Tuning a minibinder against a bacterial RidA family protein

The target is a bacterial RidA family protein, with this sequence: MGQRIYVSSGGPWEQVIGYHRAIRVGNRVVVAGTTATKGEEIIGVGDMYTQAAYVLKIIRKALTSVGANMSDVIVVRIYVTDMSQWPAVAQAHREAFVDTRPVTTIVEVGALIDPRLLVEIEVEAVVAE

The starting minibinder is: QKDFSDEDVEELADKIISRGDKEDIEEAMEDFEAYLNGDTDGPFIVSVDKNGDEFNKKLLKLLKEKFKKLQ

Predicted structure:
């Protein structure tokens, strides 16, 4: 499978900005920065753990749709609006990646696209052959 | 950049079945089916091709057949 496979979620920003939820090329999958946005609703307002867990579920679904899974993830980048809440994100990360142990970065950013969003996560995966 | 052949769609279905756990595969099939039915309760996370619904119809059919064999 050498062709590009695209993933869509119908999210409001995918069309406005012009990007895909994820792309698979060969054995590599890249998943766009993902937030706890469900249509016009924000999941887990005020709750960074709930937002991170929801985000990681969306990422898992994107990976599954192109024949990958969470154990294929090698890079995780996490953008938070309040670093003091890092234990909540760490808990969600531990639960999602159990024995995978990807390389992970967590940084604080000034804002995400909606002020109710507390965390955004992107991943890169490589499917072992 | 090439369109997906029937062989490419089957290869993707095989990868989904072999790489996903049962719950993840079931959720993927539910999302593909909801997408094809025009349901509005999204978001539905689907792989896509420029041929749109024809790609998704073939993929969902293959997933259902292959998943049934897993029991």
């Amino acid at each position: 499978m050498g062709q590009r496979i695209y993933v869509s979620s119908g999210g409001p920003w995918e069309q406005v900005i012009g990007y895909h939820r994820a792309i698979r090329v060969g054995n590599r999958v890249v998943v766009a920065g993902t937030t706890a946005t469900k249509g016009e609703e924000i999941i887990g307002v005020g709750d960074m753990y709930t937002q991170a867990a929801y985000v990681l579920k969306i990422i898992r679904k994107a990976l599954t749709s192109v024949g990958a899974n969470m154990s294929d993830v090698i890079v995780v980048r996490i953008y938070v609006t309040d670093m003091s809440q890092w234990p909540a994100v760490a808990q969600a990360h531990r639960e999602a990646f159990v024995d995978t142990r990807p390389v992970t970065t967590i940084v604080e950013v000034g804002a995400l696209i909606d002020p109710r969003l507390l965390v955004e996560i992107e991943v890169e995966a490589v499917v072992a052959e | 950049q090439k369109d997906f052949s029937d062989e490419d769609v089957e290869e993707l279905a095989d990868k989904i079945i072999s790489r996903g756990d049962k719950e993840d595969i079931e959720e993927a099939m539910e999302d593909f089916e909801a997408y094809l039915n025009g349901d509005t309760d999204g978001p539905f996370i689907v792989s896509v091709d420029k041929n749109g619904d024809e790609f998704n119809k073939k993929l969902l059919k293959l997933l259902k057949e292959k998943f049934k064999k897993l029991q």

All structures and binding effects described here are computed, so however believable they look, they are predictions and not measurements.

What does K15L/R19Y/I25A do to the binder's first two helices?

Result: This step is predicted to be very damaging, and the starting design remains the reference. In that design, K15 rests against the target's M1, while R19 forms a salt bridge with target D72 and a backbone hydrogen bond with N69. Tyrosine cannot supply arginine's charge, but the variant has no reliable modelled placement, so its contacts cannot be read.

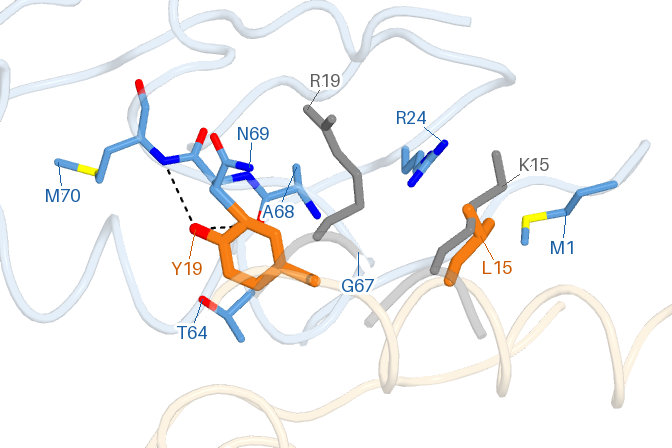
R19Y and K15L near target M1, R24 and G67 to M70, with old side chains gray, new ones orange and target residues blue. These views use one predicted model apiece and draw its polar contacts as dashes; the text follows the consensus of the predictions, so the two can differ.

How does R19H/I25A/S47T fare, reaching from the helices into the strand?

Result: It is computed to be strongly unfavorable. H19 hydrogen-bonds to the target's N69 and D72 but loses the salt bridge, and T47 gives up serine's hydrogen bond to the backbone of target S65. A25 loses isoleucine's faint contact with target T64. Any of these losses could contribute.

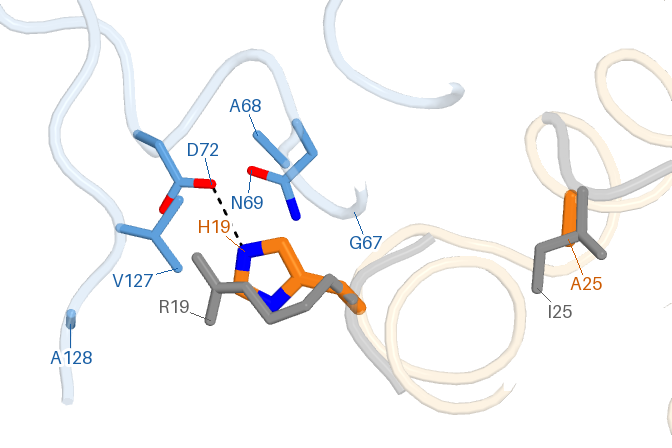
R19H and I25A, shown with target G67, A68, N69, D72 and V127.

What about F44V/I45Y/D53E, in and around the binder's strand?

Result: The combination is predicted to strengthen binding and becomes the reference. F44 only grazed target S8 and S9, whereas V44 packs against K61. Y45 trades isoleucine's contacts with target S9, K61 and A62 for packing and backbone hydrogen bonding with S8, and binder S47 now pairs with the backbone of target Y6. The strand seems to shift its register along the target's strand, which may explain the gain. Position 53, in the third helix, makes no lasting contact in either design.

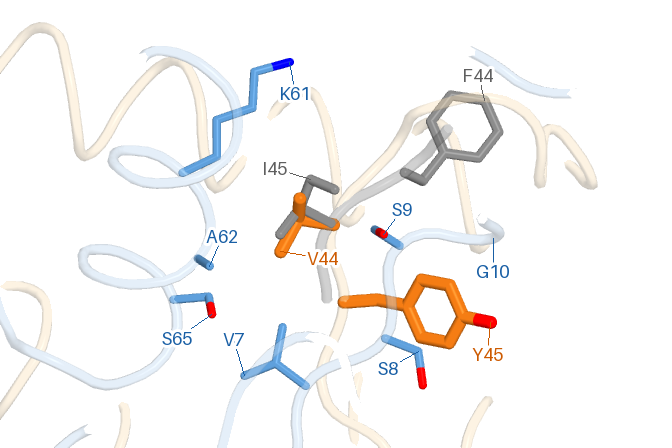
I45Y and F44V beside target V7 to G10, K61, A62 and S65.

What happens with D24Q/I25N in the second helix?

Result: Binding is predicted to weaken sharply. D24 lies against target R60 and T64 and forms a salt bridge with R60, while neutral Q24 only brushes T64. Binder E27 takes up a bridge to R60, apparently without compensating. N25 makes no lasting target contact, and a polar residue here may also disturb the binder's own packing.

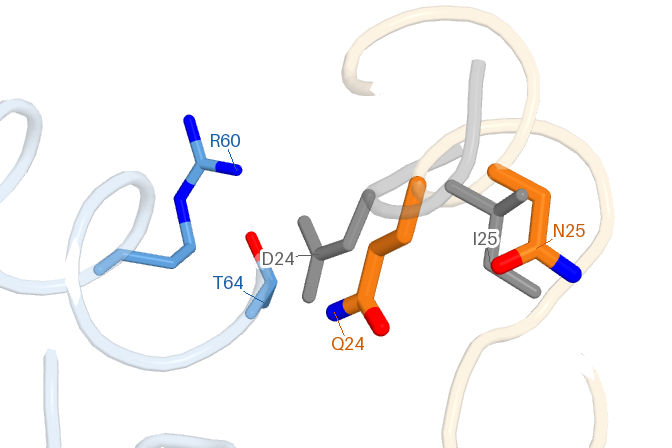
D24Q and I25N with target R60 and T64.

How does K15A/P43E/K58E, spread across the binder, compare?

Result: It is predicted to be tolerated, with no clear change, so the reference stands. A15 removes a positive charge next to target R24, along with lysine's packing there, and binder E11 regains a hydrogen bond to the backbone of target M1. In the loop, E43 is as loosely engaged as proline was, and position 58 in the third helix stays off the interface.

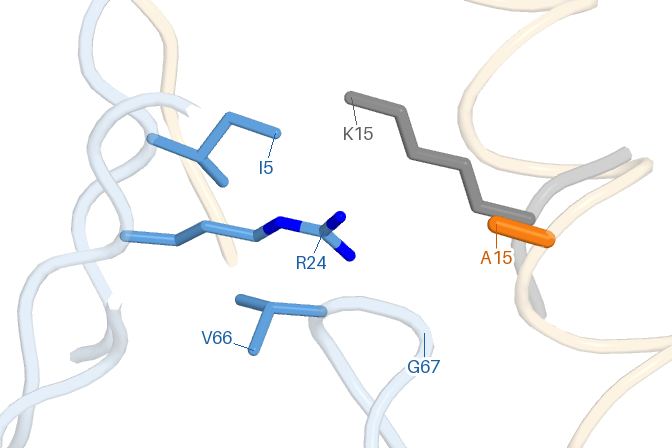
K15A near target I5, R24, V66 and G67.

What comes of F4Y/D31T, in the opening loop and second helix?

Result: The pair is computed to be unfavorable. T31 still touches target K61 but cannot keep aspartate's salt bridge to it. Y4 adds only a glancing contact with target Q3, where phenylalanine had none, so the lost charge pair is the likelier cause.

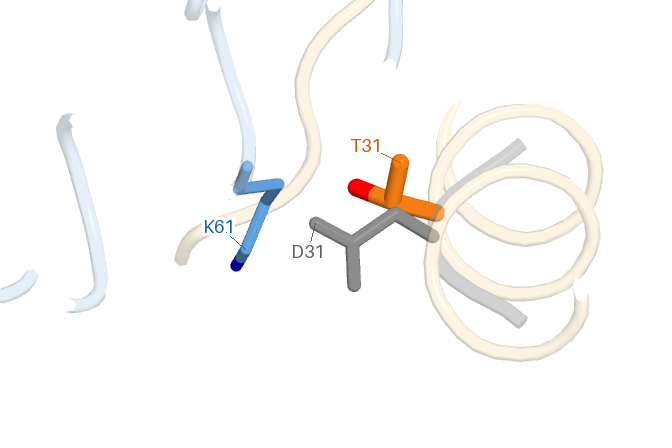
D31T next to target K61.

How does the binder respond to D24V/D41G/V48A, in the second helix and the loops flanking the strand?

Result: This step is predicted to be damaging. V24 packs against target R60, K61 and T64 but loses the salt bridge, and binder D21 pairs with R60 instead. G41 and A48 make only marginal contacts. Hydrophobic packing may be a poor substitute for an acid at position 24.

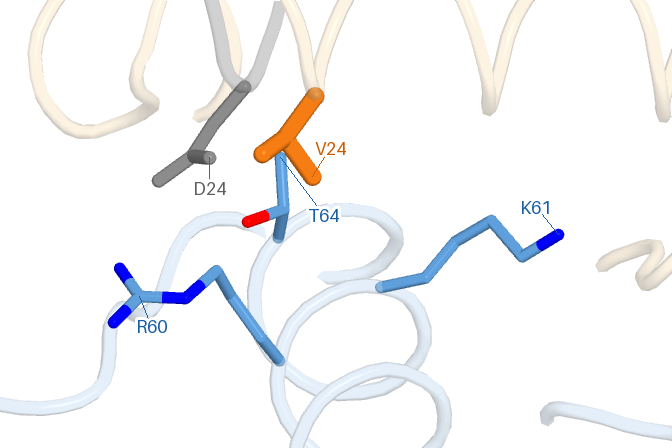
D24V among target R60, K61 and T64.

What does K15V/D31W do, with one replacement in each of the first two helices?

Result: A large loss of binding is predicted. V15 leaves target R24 for M1 and G67. W31 lies against target K61 with no salt bridge, and binder V44 loses its hold on that lysine. The bulky ring may crowd a spot better suited to a small acid.

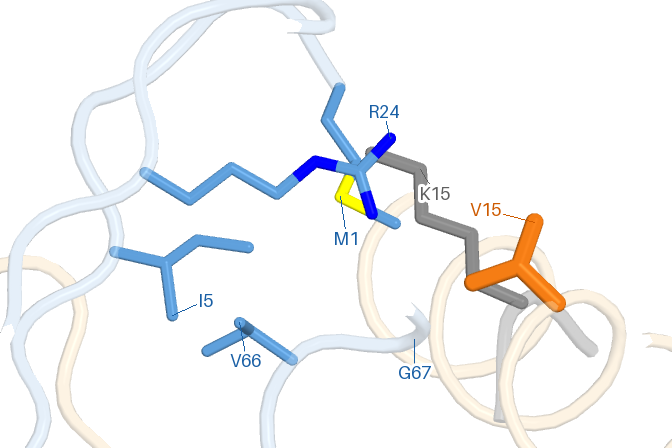
K15V with target M1, I5, R24, V66 and G67.

And D8V/I25Y/D41W, across two helices and a loop?

Result: The set is computed to be highly unfavorable. Valine lacks the side chain with which D8 hydrogen-bonds to the backbone of target M1, and large rings replace two residues that hardly reach the target. No trustworthy pose emerges, so the cause remains open.

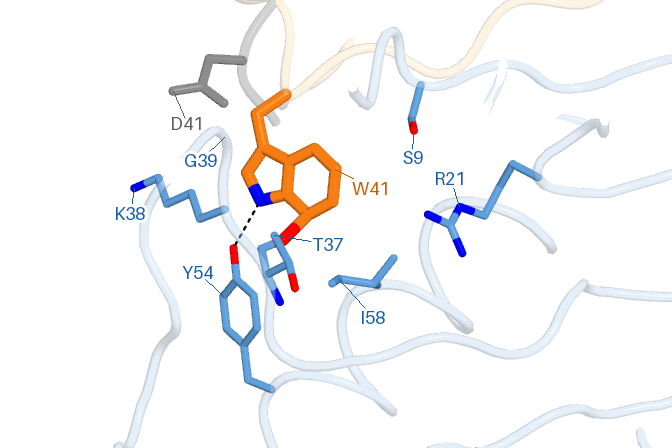
D41W near target S9, R21 and T37 to G39.

What is the effect of I16T/R19N in the first helix?

Result: These replacements are predicted to weaken binding. T16 swaps packing on target S65 for a hydrogen bond to the backbone of G67. N19 hydrogen-bonds to target G67, N69 and D72, but lacks arginine's salt bridge and its packing on G67 and V127. As with histidine, hydrogen bonds seem not to replace a long, charged side chain.

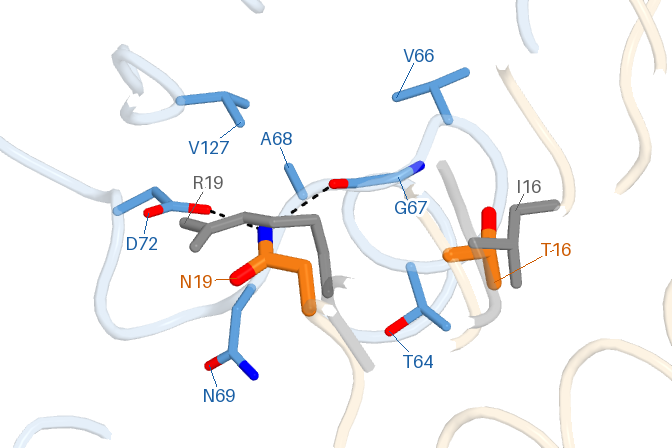
R19N and I16T with target T64, V66 to N69, D72 and V127.

How does I25Q/V46K fare, in the second helix and the strand?

Result: It is predicted to be severely damaging. V46 sits loosely by target I5, Y6 and S65, a partly hydrophobic setting that may not accept a charge, and Q25 again makes position 25 polar. Both explanations are tentative, since the variant cannot be placed with confidence.

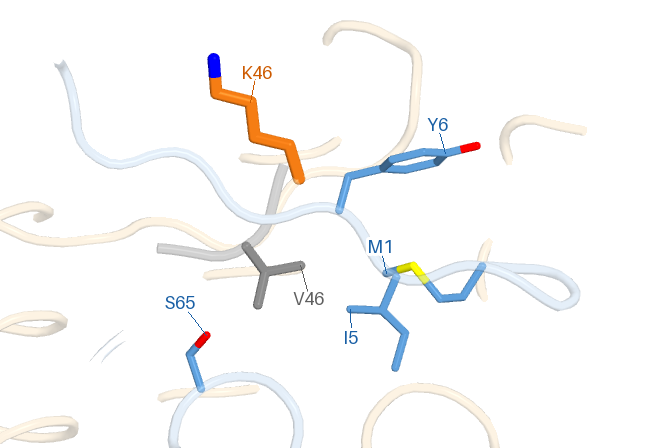
V46K laid onto the reference's pose, beside target M1, I5, Y6 and S65.

What follows from K15P/R19Q/G42H, in the first helix and the loop before the strand?

Result: The computed effect is strongly unfavorable. Q19 keeps its contact with target G67 and its backbone bond to N69, but loses D72 and V127. P15 moves from target R24 to G67, and proline, lacking a backbone NH, probably strains the helix. H42, like glycine, only skims the target near S9.

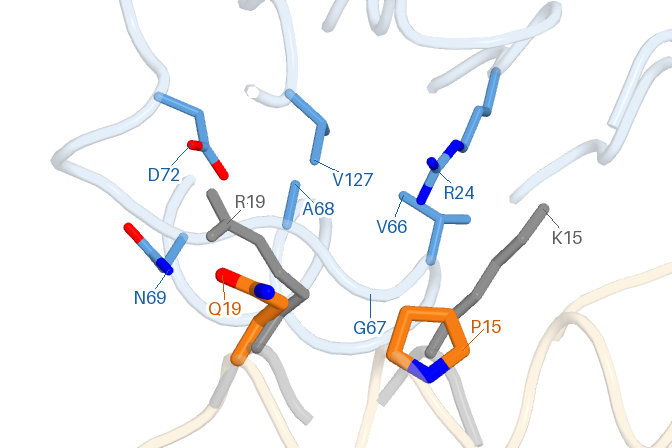
R19Q and K15P with target R24, V66 to N69, D72 and V127.

What about E27A/D41F, in the second helix and the following loop?

Result: The step is computed to be unfavorable. A27 loses glutamate's light contact with target K61, while F41 settles against target G39, which aspartate only brushed. The contacts explain little here, though removing two acids near the target's K61 and K38 could weaken electrostatic attraction.

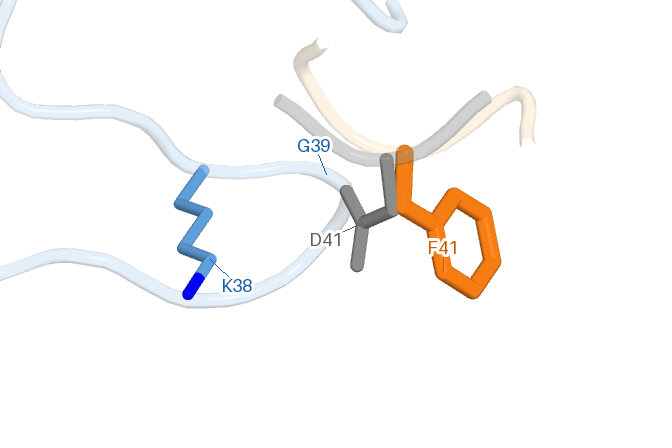
D41F beside target K38 and G39.

How does I16F/D24S, in the first two helices, compare?

Result: Binding is predicted to weaken greatly. Serine cannot reproduce D24's salt bridge to target R60, and phenylalanine may be too large for the space I16 fills against target S65. The model finds no dependable binding arrangement in which to check either idea.

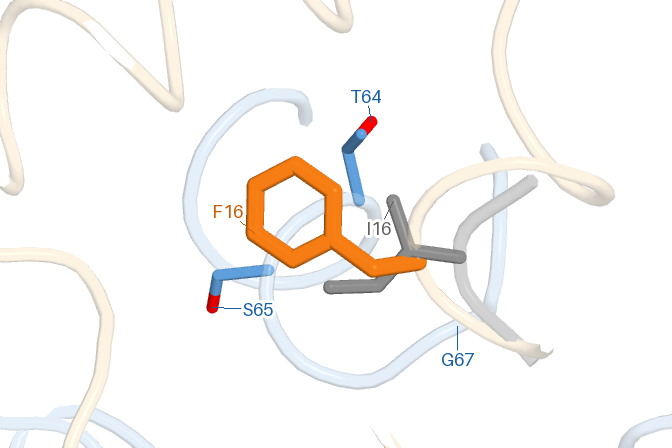
I16F near target T64, S65 and G67.

What does K15E/A28L/V44F bring to the helices and the loop before the strand?

Result: It is predicted to be tolerated, about level with the reference, and is not kept. E15 turns the like-charge encounter with target R24 into a salt bridge. L28 packs on target K61, T64 and S65, where alanine only grazed T64, and F44 extends from K61 to V7, S9 and A62. However, binder R19 loses its packing on G67 and V127, and binder F32 leaves S65, so gains and losses may cancel.

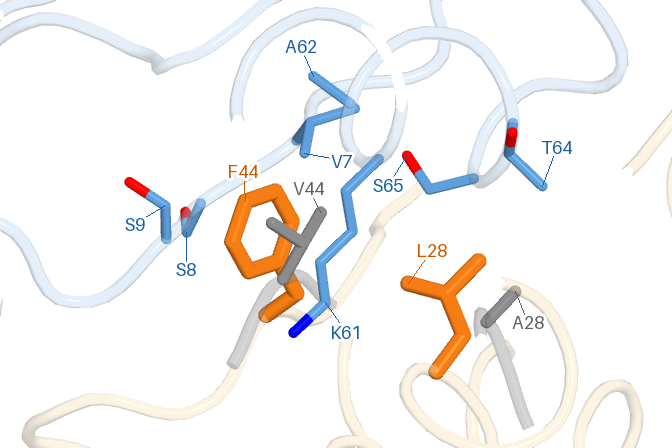
V44F and A28L with target V7 to S9, K61, A62, T64 and S65.

What happens with K15A/A28V in the first two helices?

Result: This pair is predicted to be advantageous and becomes the reference. V28 packs against target T64 and S65, filling space that alanine left open, and A15 removes the positive charge beside target R24. Binder E11 and L12 re-engage target M1, and R19 adds a hydrogen bond to the backbone of G67. K15A appeared earlier in a neutral step, which points toward V28, though neither replacement is tested alone.

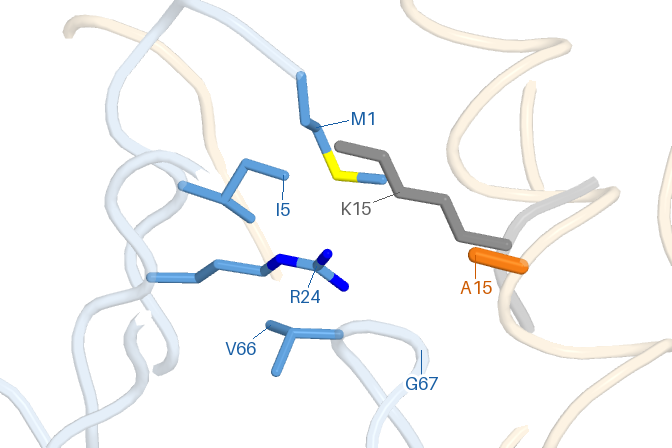
K15A with target M1, I5, R24, V66 and G67.

How does the second helix take I25L/D31F?

Result: The step is predicted to be very damaging. F31 touches target K61 without a salt bridge, as threonine and tryptophan did, while L25 skims target T64 much as isoleucine does. Farther away, binder G42 loses its backbone bond to target S9 and V44 slips off V7, suggesting that the disturbance spreads to the loop.

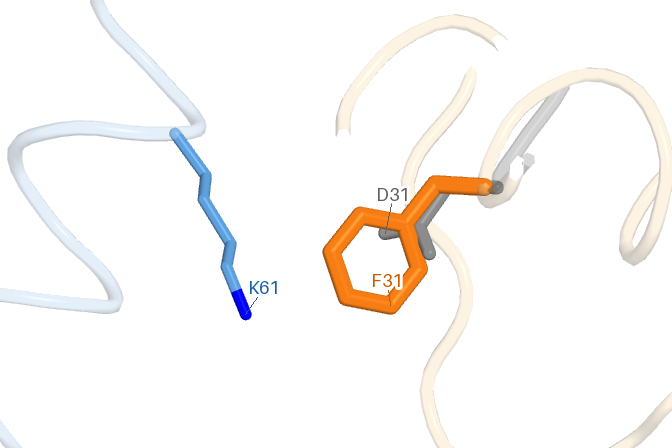
D31F against target K61.

The best design overall carries K15A/A28V/F44V/I45Y/D53E, has a confidently modelled interface and is predicted to bind better than the start: QKDFSDEDVEELADAIISRGDKEDIEEVMEDFEAYLNGDTDGPVYVSVDKNGEEFNKKLLKLLKEKFKKLQ

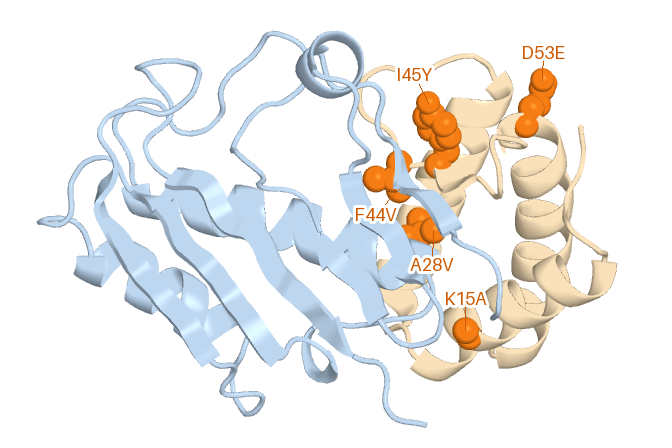
The final complex, with the target pale blue, the binder pale orange and side chains that differ from the start as orange spheres.

The predictions favor a binder that keeps three charged anchors: arginine at 19 for the target's D72, and aspartates at 24 and 31 for the target's R60 and K61. Every step that replaces one of them fares worse, although always alongside other replacements.

Between the anchors, the models favor moderately sized hydrophobic side chains, with binder L12 on target M1, I5 and V66, I16 on S65, and V28 on T64 and S65, joined by the aromatic F32 on S65. Position 15, near target R24, can be as small as alanine and needs no positive charge. Along the target's Y6 to S9, they favor backbone pairing through binder G42, Y45 and S47, with V44 and V46 supplying nonpolar packing.

The changes to avoid, on these predictions, are neutralizing an anchor, putting a ring at 16, 31 or 41, a proline in the first helix or a charge at 46. I25 also looks worth keeping despite its slight target contact: every step that alters it does much worse, perhaps because it supports the binder's own fold.